The target was tubulin-specific chaperone A from Alveolata.

Target sequence: MPLDPALKQLQIKVGAAKRTKKEYEAYVKEEGTQRSKIDAMRTTGEEEADIKKQMEVLNDTLTVLPDARHRLQKYATELRDFLAESHQEVPVVEGEDPEVQIILEARQLLREVDQTLGTQTAEEEPAEDVAGTGGTADVGDF

Starting binder sequence: SNEELIAELIRTGDALLAASGDEAIDLRERFAQLYGEIIPAEGLSDEQAERALNFNREVNRKYRARQ

Here is the predicted structure of the unmutated complex.
């Protein structure tokens, strides 16, 4: 029997949210790696031109993070709305019905997304107090 | 098929990185559209998704470096 159309749509939306969450997390990890590399370069006294080149790589990552976050929010919202409309009263039964398992996966994924976006939302926005001055001493601790 | 979508994504990304001017603008829009079709694709494997995600990241990085 072919999969129920509503269940198929649920699987597609779960996949989209999962993939965009993985994409966003990869950019967050890339940011951390790049910041660590810049810190190491300063500690070892590497040339200023090389450090500035590495900072441009970090700035590229910071530029795309808002878009990656917004795509994740979009698919998470679509999944959340779909669940609320179609599956909001899934019974808690001991059975291992595949439909129940997909719904439980979707709910767990949304909890994980909320944690990811809540934490990263607070850290992702540029620090307004340092960006406007342009002082190298202030930015140097970046 | 999902492999065909990914192949088209790769061809479009490669063409984008080789193009300039108005052609590059058009190819960037098509590239983004293809990527948006792949992400929610039914039956996309983890390996297929990883290839598309990594390629999209690399193409966008290279394109931004040109600007």
């Amino acid at each position: 029997m072919p999969l129920d159309p509503a269940l198929k749509q649920l699987q597609i939306k779960v996949g989209a949210a999962k993939r965009t969450k993985k994409e966003y997390e990869a950019y967050v990890k890339e940011e951390g790696t790049q910041r660590s590399k810049i810190d190491a370069m300063r500690t070892t006294g590497e040339e200023e031109a090389d450090i500035k080149k590495q900072m441009e790589v970090l700035n590229d990552t910071l530029t795309v993070l808002p878009d990656a976050r917004h795509r994740l929010q979009k698919y998470a919202t679509e999944l959340r709305d779909f669940l609320a409309e179609s599956h909001q009263e899934v019974p808690v039964v001991e059975g291992e019905d595949p439909e129940v398992q997909i719904i439980l996966e979707a709910r767990q994924l949304l909890r994980e997304v909320d944690q990811t976006l809540g934490t990263q939302t607070a850290e992702e926005e540029p620090a307004e107090d340092v960006a406007g001055t342009g002082g190298t001493a202030d930015v140097g601790d970046f | 098929s999902n492999e065909e979508l990914i192949a088209e994504l790769i061809r479009t990304g490669d063409a984008l990185l080789a193009a300039s001017g108005d052609e590059a603008i058009d190819l960037r829009e098509r590239f983004a559209q293809l990527y948006g079709e792949i992400i929610p694709a039914e039956g996309l494997s983890d390996e297929q998704a990883e290839r598309a995600l990594n390629f999209n990241r690399e193409v966008n990085r290279k394109y931004r470096a040109r600007q």

All structures and binding outcomes described here were predicted by computer, and none was measured.

## Mutant 1: A18R/R64E

The mutations A18R/R64E, in helices 1 and 3 of the starting binder, weakened predicted binding. Binder A18 had made no steady contact, whereas R64 had rested against target D60 and V64. The mutant could not be placed reliably on the target. Repulsion between the new glutamate and target D60 was a plausible cause, although A18R may have contributed. The starting design remained the parent.

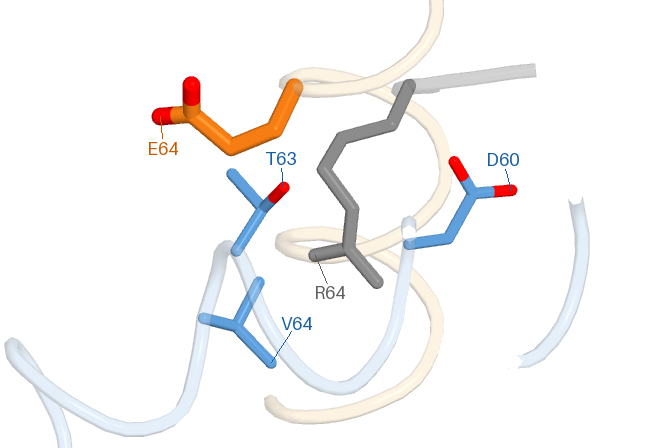
R64E beside target D60, T63 and V64, with the old side chain in gray, the new one in orange and target residues in blue. Dashes in these pictures mark polar contacts in a single prediction; only those that persist from model to model count as bonds in the text.

## Mutant 2: I39L

With I39L in helix 2, the modelled interface deteriorated. Binder I39 had fitted against target A16, R19 and Y75, with a backbone hydrogen bond to R19, but the leucine mutant had no well-defined binding position. Because both side chains are hydrophobic and equal in size, the loss suggested that shape mattered: isoleucine branches closer to the backbone.

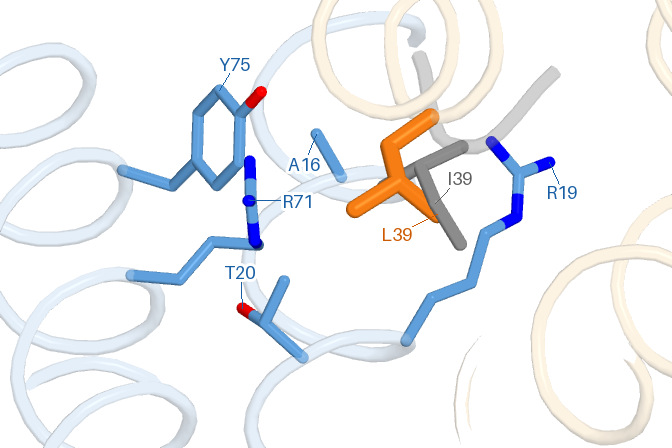
I39L among target A16, R19, T20, R71 and Y75.

## Mutant 3: G36E

G36E, also in helix 2, strengthened predicted binding. The glycine had only grazed target Y75, while the glutamate formed a salt bridge with target R71. Binder I39 also gained packing against target T20. The acidic side chain probably helped by reaching a positive charge that glycine had left unpaired. This mutant became the parent.

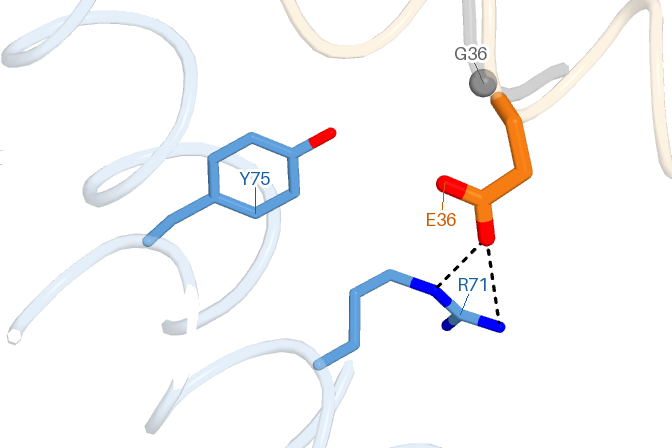
G36E with target R71 and Y75.

## Mutant 4: I38E

Predicted binding was much weaker after I38E in helix 2. The isoleucine had made only glancing contact with target R19, yet the mutant could not be positioned with confidence. So small a contact did not explain so large a loss. The isoleucine may instead have supported the binder's own structure.

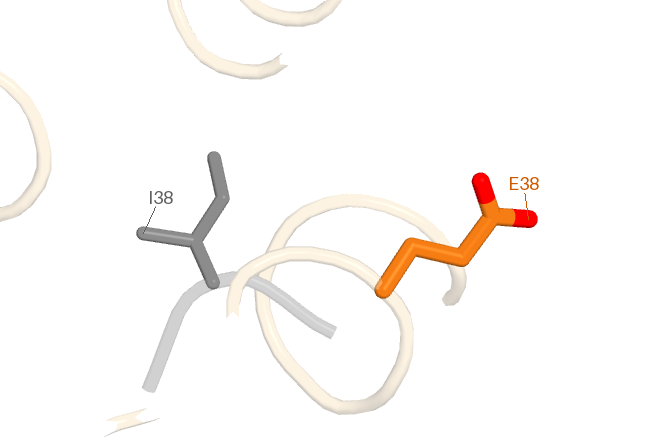
I38E laid onto the parent's pose, with no target residue close enough to be drawn.

## Mutant 5: E50D/L53R

The helix 3 pair E50D/L53R made the modelled interface deteriorate. Binder E50 had brushed target K22, and D50 found no steady partner. Binder L53 had lain against target R19, K22 and E23. Its replacement instead met target A26 and Y27, with a backbone hydrogen bond to Y27 and a salt bridge to E30.

The whole binder shifted. Its Y35 and E36 gained packing against target R71, and E36 paired with target K74, but binder I39 lost its contacts with target A16 and Y75 and its backbone bond to R19. The new interactions apparently did not repay the displacement of I39, and the parent was kept.

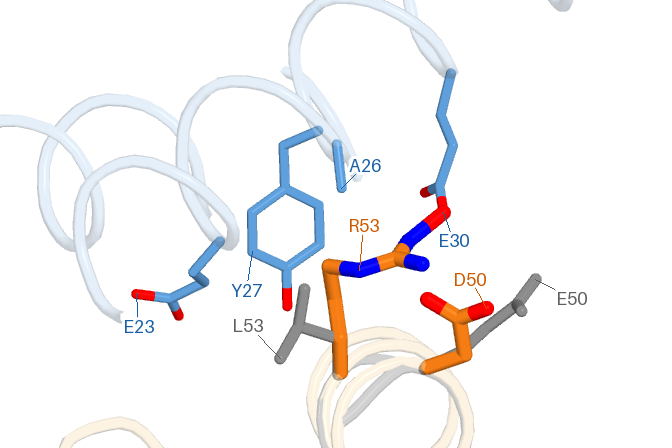
L53R and E50D with target E23, A26, Y27 and E30, the old binder laid onto the new pose.

## Mutant 6: L44Y/L53W

L44Y/L53W greatly weakened predicted binding. Binder L44, in the loop between helices 2 and 3, had held target R19 through packing and a backbone hydrogen bond, and L53 had leaned on target R19, K22 and E23. No dependable complex emerged with the two aromatic rings. They may have been too bulky for the space around target R19, though neither was tested alone.

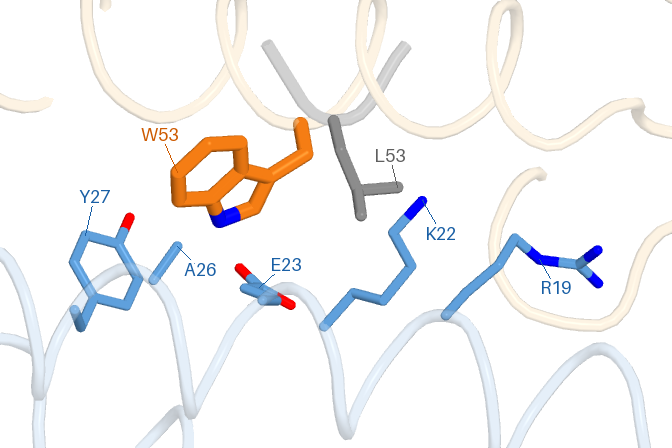
L53W with target R19, K22, E23, A26 and Y27.

## Mutant 7: P40V

The modelled interface improved with P40V, at the end of helix 2. Proline had skimmed target I12, A16, R19 and Y75, whereas valine settled against Y75. Binder I39 lost its contact with target T20. Firmer hydrophobic packing on the tyrosine ring was a likely benefit, and removing proline's backbone constraint may also have helped. The new parent carried G36E/P40V.

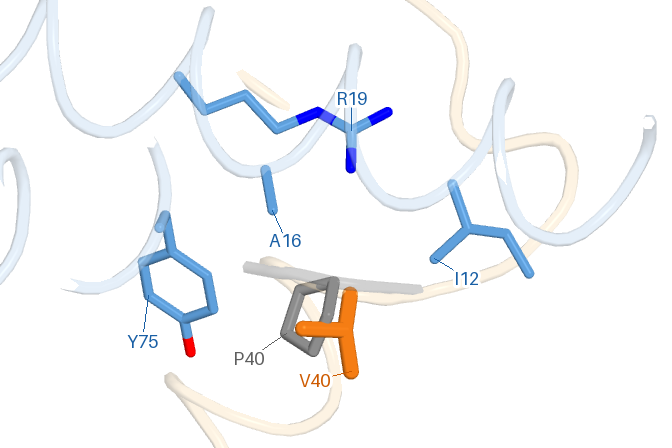
P40V near target I12, A16, R19 and Y75.

## Mutant 8: L9F/E50D

L9F/E50D gave stronger predicted binding. Position 9, in binder helix 1, made no steady target contact with either side chain. Binder E50 had also lacked a partner in this parent, but the shorter D50 formed a salt bridge with target K22. Elsewhere, binder D46 paired with target K18, and binder L53 and I39 gained packing against target K22 and T20, respectively.

The contacts pointed to aspartate presenting its charge in a better position, but an indirect effect of L9F could not be excluded. Both mutations passed into the parent.

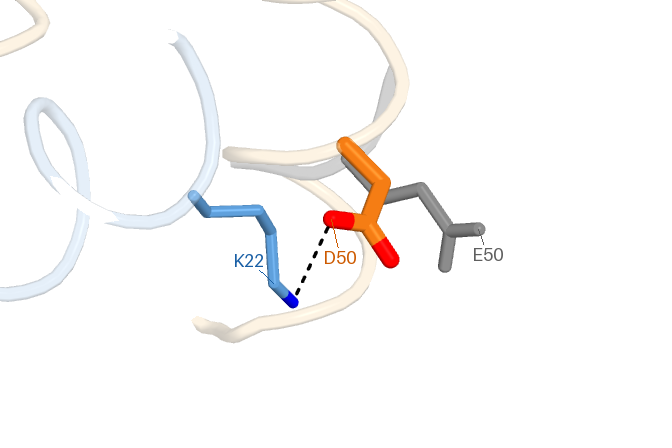
E50D beside target K22.

## Mutant 9: E36H/R57L

After E36H/R57L, predicted binding was weaker. Binder H36 kept the hydrogen bond that E36 had made to target Y75, but not the salt bridge to R71. In helix 3, L57 touched target A26 as well as Y27, the arginine's old partner. Binder Y35 lost its hydrogen bond to target E23, and binder R64 lost its salt bridge to target D60 and its packing against V64. Removing the negative charge at position 36 was a reasonable suspect, but the two mutations were not separated.

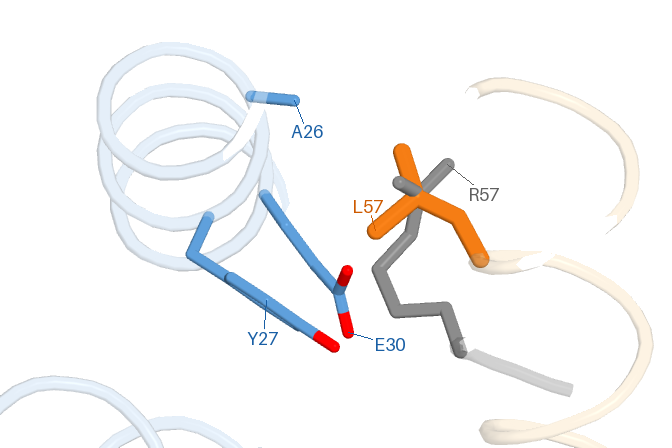
R57L with target A26, Y27 and E30.

## Mutant 10: D50T

D50T in helix 3 caused the modelled interface to deteriorate. The salt bridge to target K22 gave way to a hydrogen bond. Binder R61 gained packing against target D60, but binder D46, L53 and R64 lost contacts with target K18, K22 and V64, respectively. A neutral hydroxyl seemed to secure this part of the helix less well than a short, charged side chain.

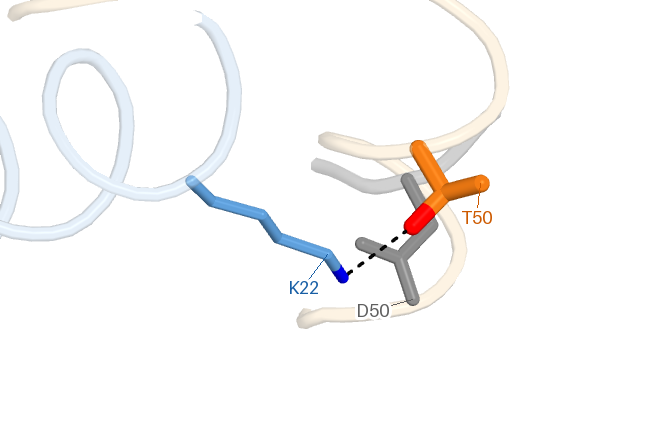
D50T beside target K22.

## Mutant 11: I39E/L44Q

The modelled interface deteriorated sharply with I39E/L44Q. Binder I39 had covered target A16, T20 and Y75, binder L44 had lain along target R19, and both had made backbone hydrogen bonds to that arginine. The mutant had no reliable bound arrangement. Polar groups are costly to bury, so the pair probably spoiled a hydrophobic patch, even with a positive charge nearby.

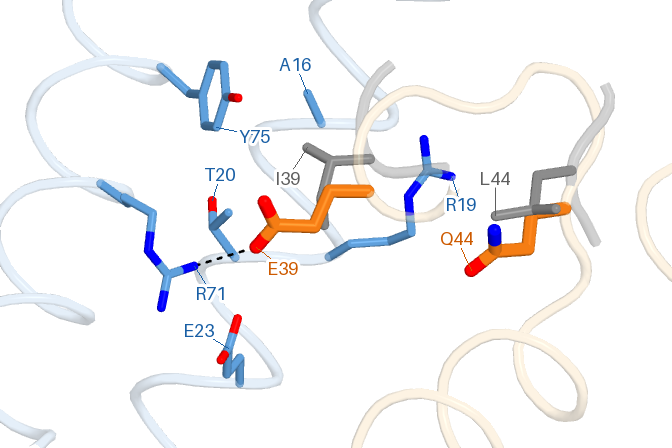
I39E and L44Q with target A16, R19, T20, E23, R71 and Y75.

## Mutant 12: F9L/E36G

F9L/E36G restored two starting residues and left predicted binding far weaker. Binder position 9 again made no steady contact, while G36 gave up both the salt bridge to target R71 and the hydrogen bond to Y75. This agreed with the earlier benefit of G36E alone, although some of the drop could have come from F9L.

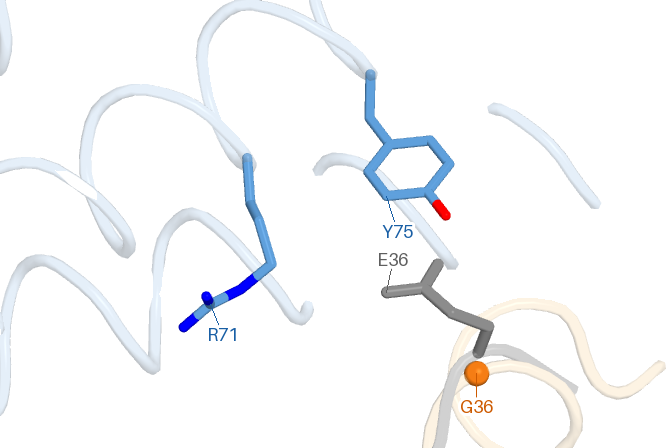
E36G with target R71 and Y75.

## Mutant 13: R61D/R64E

Reversing two charges in helix 3 with R61D/R64E weakened predicted binding. Binder R61 had only just reached target D60, and R64 had formed a salt bridge with it while contacting target V64. In the mutant, D61 sat near target E30 and E64 lay against target D60, putting acid beside acid in both places. Binder E36 gained a salt bridge to target K74, while binder D46 lost its own to target K18. Repulsion was the likely problem, as in the earlier mutant containing R64E.

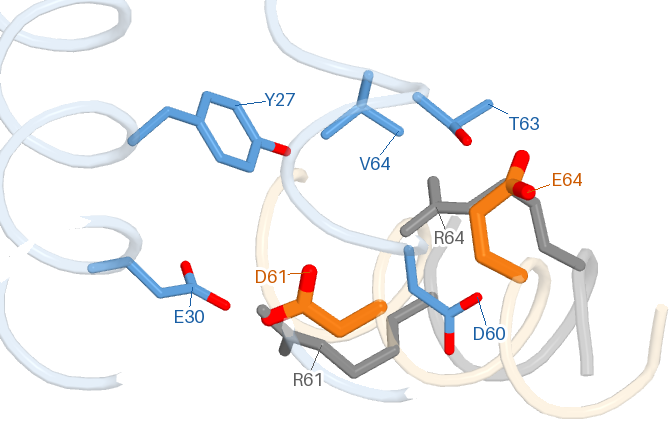
R64E and R61D with target Y27, E30, D60, T63 and V64.

## Mutant 14: E36F

E36F in helix 2 led to weaker predicted binding. Phenylalanine made only marginal contact with target Y75, replacing a hydrogen bond to that residue and a salt bridge to target R71. A new backbone hydrogen bond between binder I38 and target R19 did not compensate. Taken with the glycine and histidine variants, this suggested that the site rewarded negative charge more than bulk.

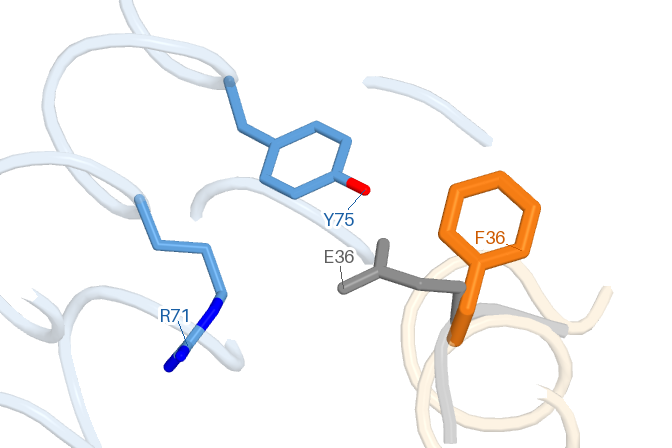
E36F with target R71 and Y75.

## Mutant 15: V40T

With V40T at the end of helix 2, the modelled interface deteriorated. Threonine still rested against target Y75, but binder I39 lost its packing with target T20, and binder D46 lost its salt bridge to target K18. Threonine has nearly the shape of valine, with a hydroxyl in place of one methyl, so the result suggested a preference for a nonpolar surface beside the ring.

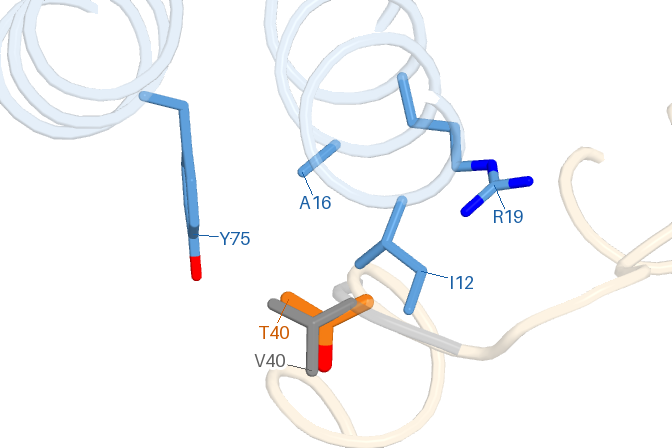
V40T near target I12, A16, R19 and Y75.

## Mutant 16: I38R

I38R in helix 2 made predicted binding much weaker. The isoleucine had scarcely contacted target R19, and the arginine found no steady partner. Its neighbor I39, however, lost packing against target A16 and T20 and its backbone bond to R19. Binder V40 took up contact with target A16, and binder V40 and E42 made backbone bonds to target R19. Since either charge at position 38 had been very costly, the isoleucine probably helped hold this segment in its binding shape.

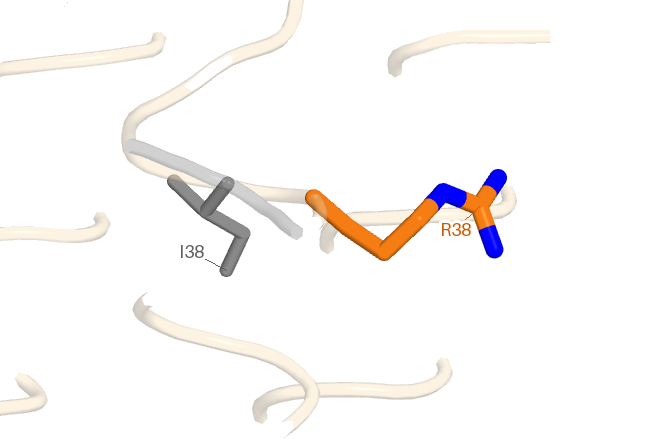
I38R, with no target residue close enough to be drawn.

## Mutant 17: R57M

Predicted binding was essentially unchanged by R57M in helix 3. Methionine kept the packing against target Y27 and added A26, while binder N56 gained a hydrogen bond to target E23. A positive charge therefore seemed dispensable at position 57. This made E36H the likelier cause of the loss with E36H/R57L, although leucine need not behave like methionine. The parent kept R57.

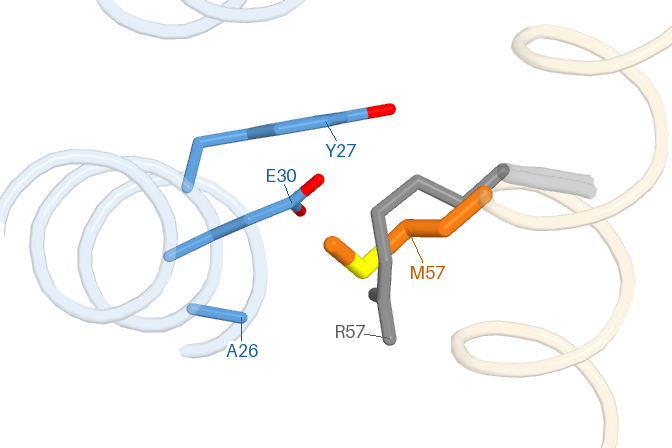
R57M with target A26, Y27 and E30.

## The final design and its interface

The best design was mutant 8, carrying L9F/G36E/P40V/E50D. Its predicted binding was far stronger than that of the starting binder, and its interface was modelled with confidence.

Final binder sequence: SNEELIAEFIRTGDALLAASGDEAIDLRERFAQLYEEIIVAEGLSDEQADRALNFNREVNRKYRARQ

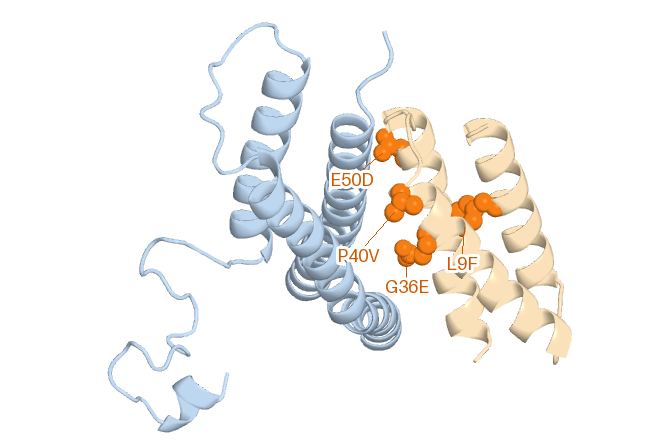
The whole final complex, with the target in pale blue, the binder in pale orange and side chains that differ from the start as orange spheres.

The predictions favored a closely fitted hydrophobic center. On the binder, this meant isoleucine at 39 against target A16, T20 and Y75, valine at 40 against target Y75, leucine at 44 along target R19, and leucine at 53 against target K22 and E23. Target R19 was also held by backbone hydrogen bonds with binder I39, A41 and L44 and by packing with A49. Nearby, binder Y35 made a hydrogen bond to target E23.

Around that center, the predictions favored complementary charges: glutamate at 36 for target R71, aspartate at 50 for target K22, and arginine at 64 for target D60. Binder E42 and D46 added salt bridges to target K8 and K18, though neither was varied. Position 57 accepted either arginine or methionine against target Y27.

The predictions argued against a charge at binder position 38, leucine at 39, a polar side chain at 40, and removal of the acids at 36 and 50. On the evidence of paired mutations only, they also disfavored polar residues at 39 and 44, bulkier residues at 44 and 53, and acids at 61 and 64 facing the target's own acidic side chains.